Nanobody substitutions against a GreA/GreB family elongation factor

The surface covered by this nanobody (VHH) comprised several strands, the neighbouring loops and a short stretch of helix on a GreA/GreB family elongation factor from Catalimonadaceae. All structures and outcomes described here were computed, with each predicted complex scored at its interface, and none was measured.

Target sequence: MSKKIVVTERDYDLISKFVNYNPHNLSSYSYSRLVEELKEANIVSGDKIPEGVIGLNSEVTLYENTLGKEIKITLVVPSKVNPKNNKISIFSPLGVALIGYHEGDSVEWEVHGTVRQYKVLQVINSGHKE

Starting nanobody: QVQLVESGGGLVQAGGSLRLSCAASERTLGNYAIGWFRQAPGKEREFVAAINWRGGSTDYADSVKGRFTISRDNNKNTISLQMNSLKPEDTAVYYCAAGDPDFIYSNEVLYYHWGQGTQVTVSS

Structure prediction before any mutation:
Amino acid sequence: MSKKIVVTERDYDLISKFVNYNPHNLSSYSYSRLVEELKEANIVSGDKIPEGVIGLNSEVTLYENTLGKEIKITLVVPSKVNPKNNKISIFSPLGVALIGYHEGDSVEWEVHGTVRQYKVLQVINSGHKE
Amino acid sequence: QVQLVESGGGLVQAGGSLRLSCAASERTLGNYAIGWFRQAPGKEREFVAAINWRGGSTDYADSVKGRFTISRDNNKNTISLQMNSLKPEDTAVYYCAAGDPDFIYSNEVLYYHWGQGTQVTVSS
């Protein structure tokens, strides 16, 4: 699609380091697509994630089309993964598919030959939303 | 695409044991986390157990902790669910599912390949 993902400099650096230090994952479809999206990403200056943009520590409400169900997740670094609280790795296939997208977006991602489609219903970034 | 096949279901008396297996048709399970889910008639599908293939991390639903054990079979490309001390409320169709290879989850939305299921019936 013509729209480019939006990432902060901090998240761009974090993701780039992960991609470089995990070269065995670069052959997978998910990571190959991530590399291409990063090349054309709209990088915003500063360390604060724009409102509605999915990044590290975002709480995201998704609608997954195949199961027809909503799920609320939080994207975290791998050391903070907690399945009971739906804290998933930002570097998981789902995390990679969502990073840099905006509330209201539709996201399509192929994982091991299965296409998954998500609608981003809500994004809550850390801090105080009023 | 990966196809998952469950086996080992059947009829067993309460207090008995069964061992379920999950295998991929033509690919290794090494690139997946494997979860077991179950669905009783008229109920929603619920999480049972999951294992991270590489790391050996496991998680269990509270209702099966201490009775069920999920494990990798080192000599076969399979994930097994050992079910001991079975109760009538364990009666369900059991499904294996594959998701993110490095992490385990209890939410079915995070699993993207599913088997056809195998029936487990526990009689009184």

Residues are numbered sequentially along each chain, not by an antibody scheme. In the starting model, the nanobody's CDR3 made most of the contacts, running from target Val81 and Ile88 past Lys69 and Ile71 to His112 and Arg116. All substitutions were in the nanobody, and each design was built on and compared with the best so far, called the reference.

With p.Phe103His/p.Tyr105Phe, both in CDR3, predicted binding was stronger than at the start. Phe103 had rested against target Pro78, Val81 and Ser89, whereas the more polar histidine kept only Val81. Tyr105 had lain against target Ile88, and phenylalanine reached Pro83 as well, perhaps because a ring without a hydroxyl suited these nonpolar neighbours. Elsewhere, nanobody Glu108 gained packing with target Leu67 and Lys69, while nanobody Asp100 lost it with target Pro93. Neither substitution could be credited alone, and both entered the reference.

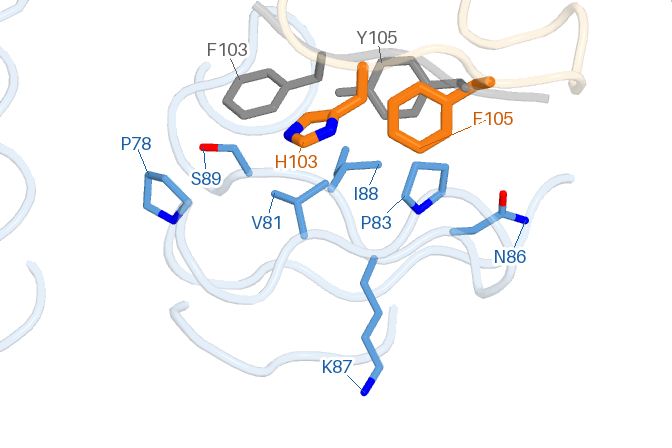
Close-up of p.Phe103His/p.Tyr105Phe near target Val81, Pro83 and Ile88, with old side chains in gray, new ones in orange and target residues in blue. Dashes in these pictures mark polar contacts in a single prediction; a bond that most other predictions lack is treated as absent in the text.

The CDR3 pair p.Ile104Val/p.Phe105Leu was far inferior by the score and was dropped. Ile104 had only grazed target Pro83, while Phe105 had packed against both Pro83 and Ile88. The variant could not be placed reliably on the target, so its contacts were unknown. Leucine may have been a poor replacement for the broad, flat ring, although this design could not separate the two changes.

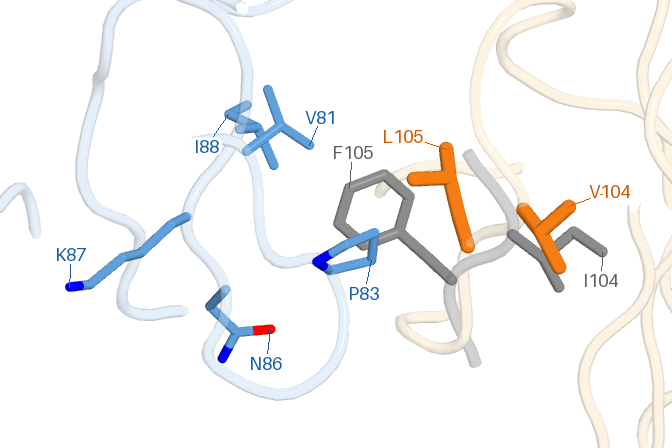
Close-up of p.Ile104Val/p.Phe105Leu with target Val81, Pro83 and Ile88.

The design carrying p.Ile104Leu/p.Tyr112Asp was expected to be a much weaker binder. The first change altered the branching of a marginal residue. The second removed a CDR3 tyrosine that had packed against target Pro93 and Val111 and hydrogen-bonded to the backbone of Leu94. A short, charged aspartate would plausibly fit that nonpolar patch badly, but no dependable complex emerged to show it. The reference stayed as it was.

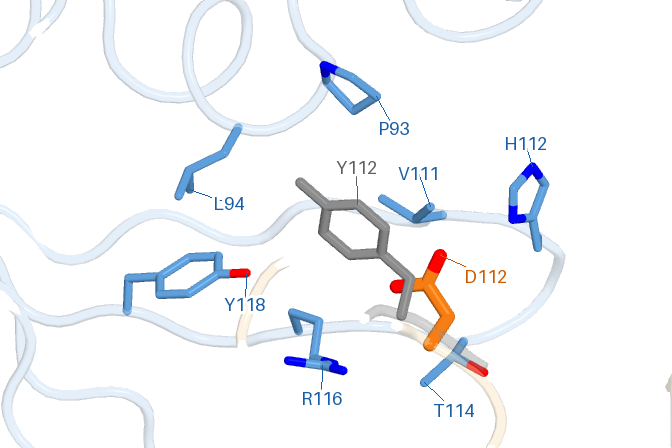
Close-up of p.Tyr112Asp with target Pro93, Leu94, Val111 and Arg116.

For p.Phe105Leu/p.Val109Tyr, predicted binding was much weaker, and neither change was kept. Besides removing the ring beside target Pro83 and Ile88, this design put a bulky aromatic where the compact CDR3 valine had sat against target Glu64 and Ile71. Lost packing at one site, crowding at the other, or both could explain why the model found no convincing placement.

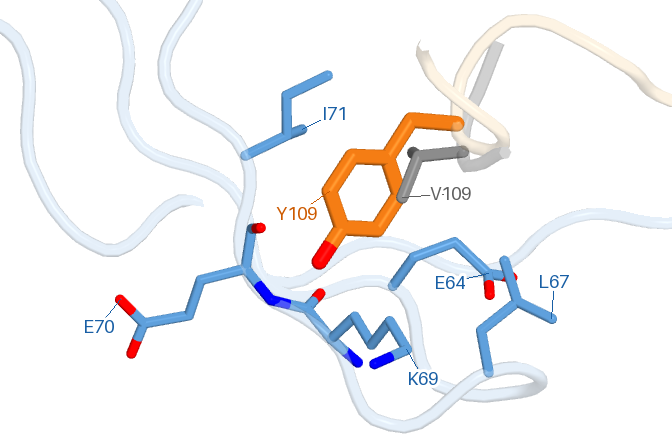
Close-up of p.Val109Tyr, laid onto the earlier design's pose, with target Glu64, Leu67, Lys69 and Ile71.

On its own, p.Leu110Tyr proved far inferior by the score and was discarded. In the reference, this CDR3 leucine packed against target Ile71 and Ile88, a natural match of aliphatic side chains. With tyrosine, the binding position became uncertain. Because nothing else had changed, the loss belonged to this substitution, and the likely reason was that a longer, rigid ring with a polar tip did not fit against the isoleucines.

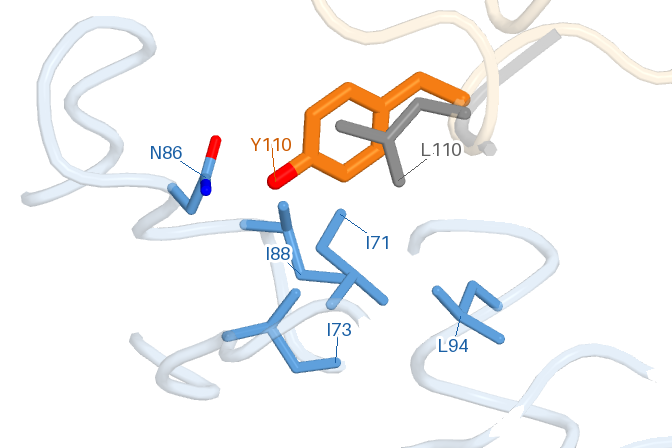
Close-up of p.Leu110Tyr, laid onto the earlier design's pose, with target Ile71, Ile88 and Leu94.

Predicted binding was also much weaker with p.Tyr112Gln/p.His113Ser. Nanobody Tyr112 had engaged target Pro93, Leu94 and Val111, and nanobody His113 had leaned on target Val111 and His112. Glutamine and serine can form hydrogen bonds but offer no ring to pack, which may be why no trustworthy arrangement was found. The cost could not be divided between them, and both original residues remained.

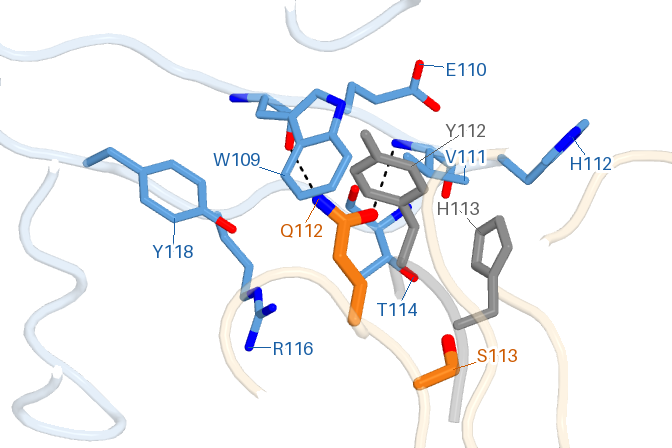
Close-up of p.Tyr112Gln/p.His113Ser with target Val111, His112, Thr114 and Arg116.

Combining p.Asp100Asn/p.Val109Tyr gave what was expected to be a far weaker binder, so the reference was unchanged. Asp100, in CDR3, had only brushed target Ser92, and asparagine kept its shape while removing its charge. Tyrosine again replaced the valine next to target Glu64 and Ile71. The modelled complex was too uncertain to read, leaving open whether lost charge or added bulk was responsible.

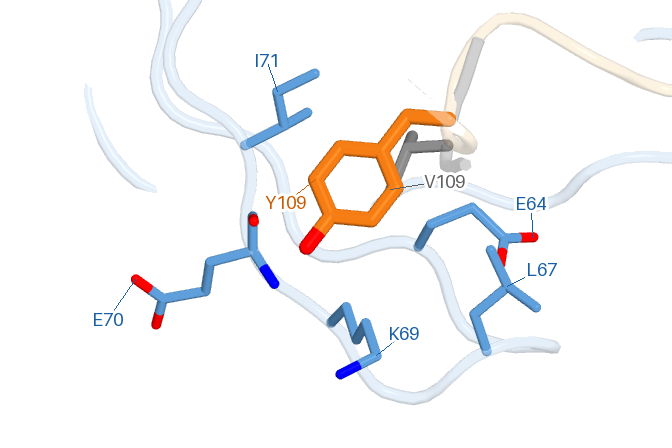
Close-up of p.Val109Tyr, laid onto the earlier design's pose, with target Glu64, Leu67 and Ile71.

By the score, p.Tyr32Lys/p.Tyr111Phe was greatly inferior, and it was set aside. Tyr32, in CDR1, had hydrogen-bonded to target His112. Nanobody Tyr111, in CDR3, had made a backbone hydrogen bond to target Arg116, which phenylalanine could in principle retain. That made the exchange of a ring for a flexible, positive lysine the more likely cause, though neither change was isolated and the variant had no reliable pose.

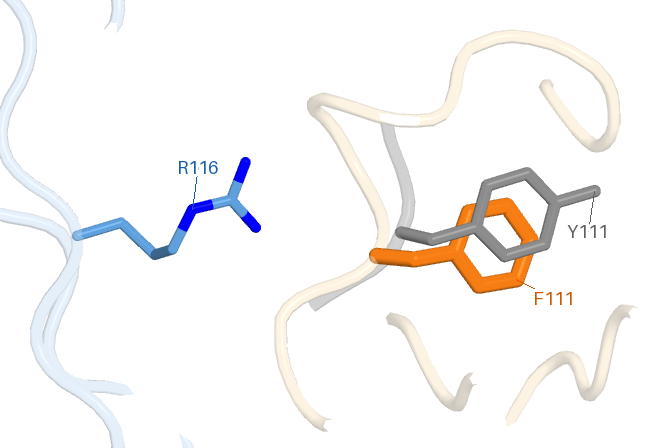
Close-up of p.Tyr111Phe with target Arg116.

Tested alone, p.Ile104Val left predicted binding about the same and was not adopted. Valine, like isoleucine, only skimmed target Pro83, so removing a methyl group changed little. In hindsight, this pointed to p.Phe105Leu as the main cause of the loss when the two had been paired.

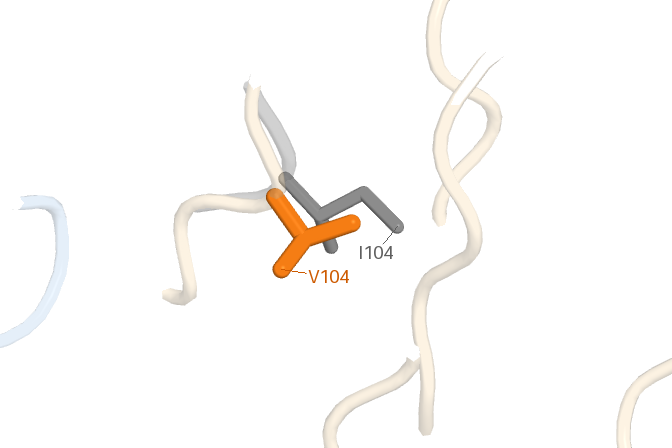
Close-up of p.Ile104Val, with no target residue near enough to be drawn.

The design with p.Pro101Lys/p.Ile104Val was superior by the score and became the reference. Neither proline nor lysine at CDR3 position 101 held a steady contact with the target, and position 104 remained marginal. Nanobody Tyr112 gained packing with target His112 and lost it with Pro93, while nanobody Glu108 lost it with target Leu67. Since valine alone had been neutral, the gain probably came from p.Pro101Lys, alone or together with it. Removing proline may have let the loop settle differently, but the contacts gave no clear explanation.

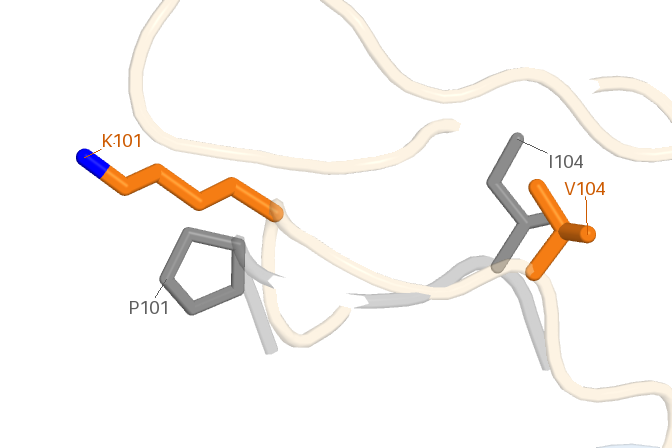
Close-up of p.Pro101Lys/p.Ile104Val, with no target residue near enough to be drawn.

Introducing p.Asp100Asn by itself made predicted binding much weaker, and aspartate was retained. In the updated reference, Asp100 packed against target Pro93 and hydrogen-bonded to target His112. Asparagine barely reached either, and new packing between nanobody Tyr112 and target Arg116 did not compensate. The two side chains are almost the same size, so the carboxylate probably mattered as the better hydrogen-bond acceptor for histidine. This also meant that the earlier loss with p.Asp100Asn/p.Val109Tyr could not be assigned to the tyrosine.

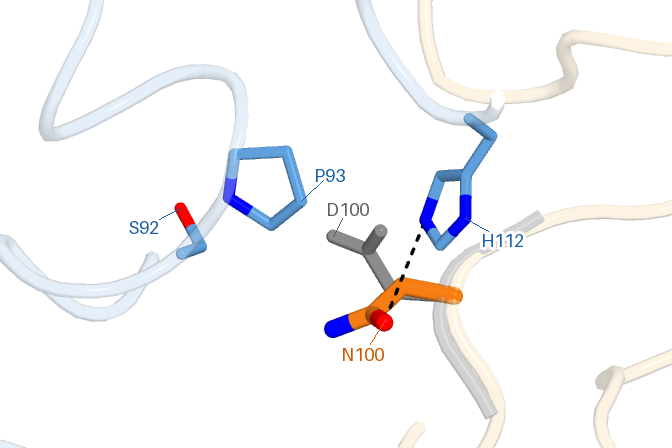
Close-up of p.Asp100Asn with target Ser92, Pro93 and His112.

With p.Tyr111Trp, the nanobody was expected to be a stronger binder, and the substitution joined the reference. Tyrosine had by then only a glancing contact with target Arg116, and so did tryptophan. The differences appeared nearby, where nanobody Glu108 regained packing with target Leu67 and nanobody Tyr112 packed against target Arg116. The larger ring may therefore have acted indirectly, by supporting the shape of CDR3.

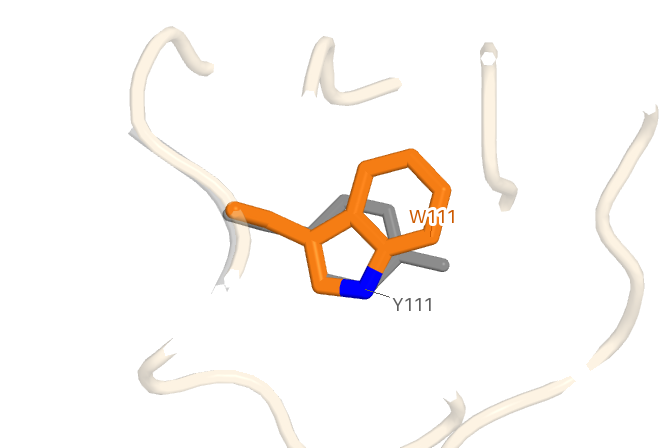
Close-up of p.Tyr111Trp, with no target residue near enough to be drawn.

The pair p.Tyr32Phe/p.Leu110Arg came out far inferior by the score and was not kept. Phenylalanine preserved the ring that had packed against target His112 but lacked the hydroxyl. Arginine brought a long, charged side chain to where leucine had met target Ile71. The latter was the harsher chemical change and the likelier cause, although the pairing and the lack of a credible complex left this unproven.

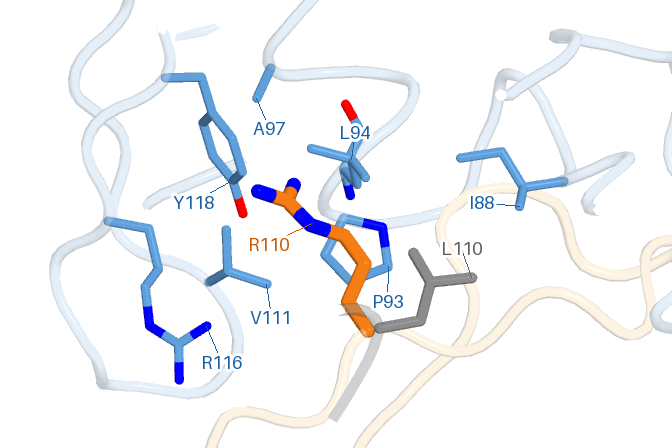
Close-up of p.Leu110Arg, laid onto the earlier design's pose, with target Ile88, Pro93, Leu94 and Val111.

For p.Leu110Asp/p.Tyr112Ser, predicted binding was far weaker, and the reference stood. Aspartate replaced the leucine against target Ile71. Serine replaced a tyrosine that had packed against target Val111, His112 and Arg116 and made a backbone hydrogen bond to Arg116. Both changes removed substantial packing surface, so either might account for the failure to reach a well-defined pose.

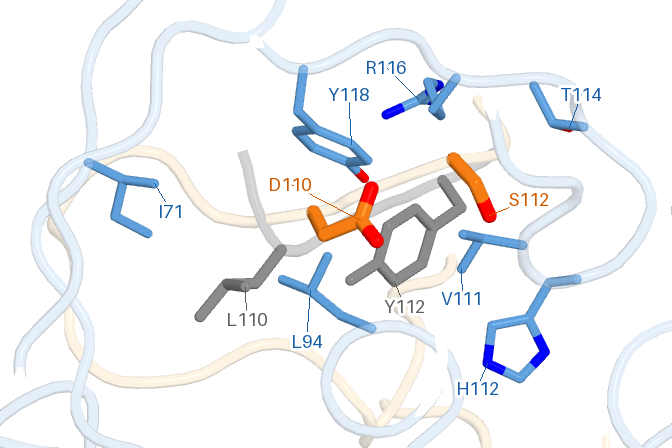
Close-up of p.Leu110Asp/p.Tyr112Ser, laid onto the earlier design's pose, with target Ile71, Val111, His112 and Arg116.

A much weaker binder was expected from p.Glu108Gln/p.Leu110His, which was likewise dropped. Glu108, in CDR3, had packed against target Leu67 and formed a salt bridge with Lys69, which neutral glutamine cannot make. Histidine put a polar ring in place of the leucine beside target Ile71. The variant's placement was unreliable, and the two effects could not be separated.

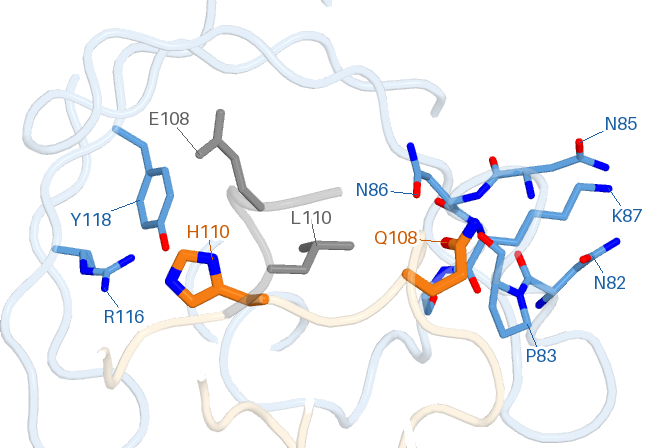
Close-up of p.Glu108Gln/p.Leu110His, laid onto the earlier design's pose, with target Pro83, Ile88 and Arg116.

The best design overall carried p.Pro101Lys/p.Phe103His/p.Ile104Val/p.Tyr105Phe/p.Tyr111Trp. Its predicted binding was far stronger than that of the starting nanobody, although its interface was modelled with only moderate confidence.

Final nanobody: QVQLVESGGGLVQAGGSLRLSCAASERTLGNYAIGWFRQAPGKEREFVAAINWRGGSTDYADSVKGRFTISRDNNKNTISLQMNSLKPEDTAVYYCAAGDKDHVFSNEVLWYHWGQGTQVTVSS

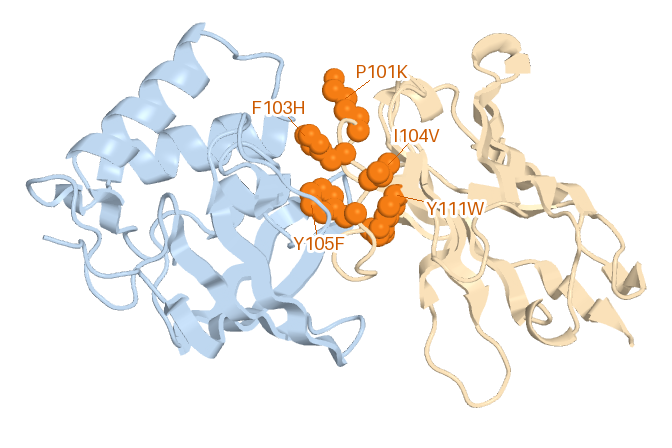
The whole final complex, with the target in pale blue, the nanobody in pale orange and the side chains that differ from the start as orange spheres.

Overall, the predictions favored a CDR3 with nonpolar side chains against the target's nonpolar patches and acidic ones beside its histidine and lysine. Single substitutions gave the clearest evidence, supporting nanobody Leu110 against target Ile71, Asp100 beside target His112, and Trp111 just off the contact surface. Paired substitutions suggested keeping nanobody Phe105 against target Pro83 and Ile88, and Tyr112 against target Val111, His112 and Arg116. Less certain were the needs for a compact Val109 by target Glu64 and Ile71, an acidic Glu108 facing target Lys69, and the rings of nanobody Tyr32 and His113 by target His112. The final model also placed nanobody His103 against target Val81, Asn107 against target Ile71, and framework Glu44 in a salt bridge with target Lys69.

The predictions disfavored neutralizing nanobody Asp100, and every design that put a charged or aromatic residue at position 110, or removed the ring at 105 or 112, fared much worse. Room for change lay mainly at nanobody positions 101, 103, 104 and 111, around the edges of the main contacts.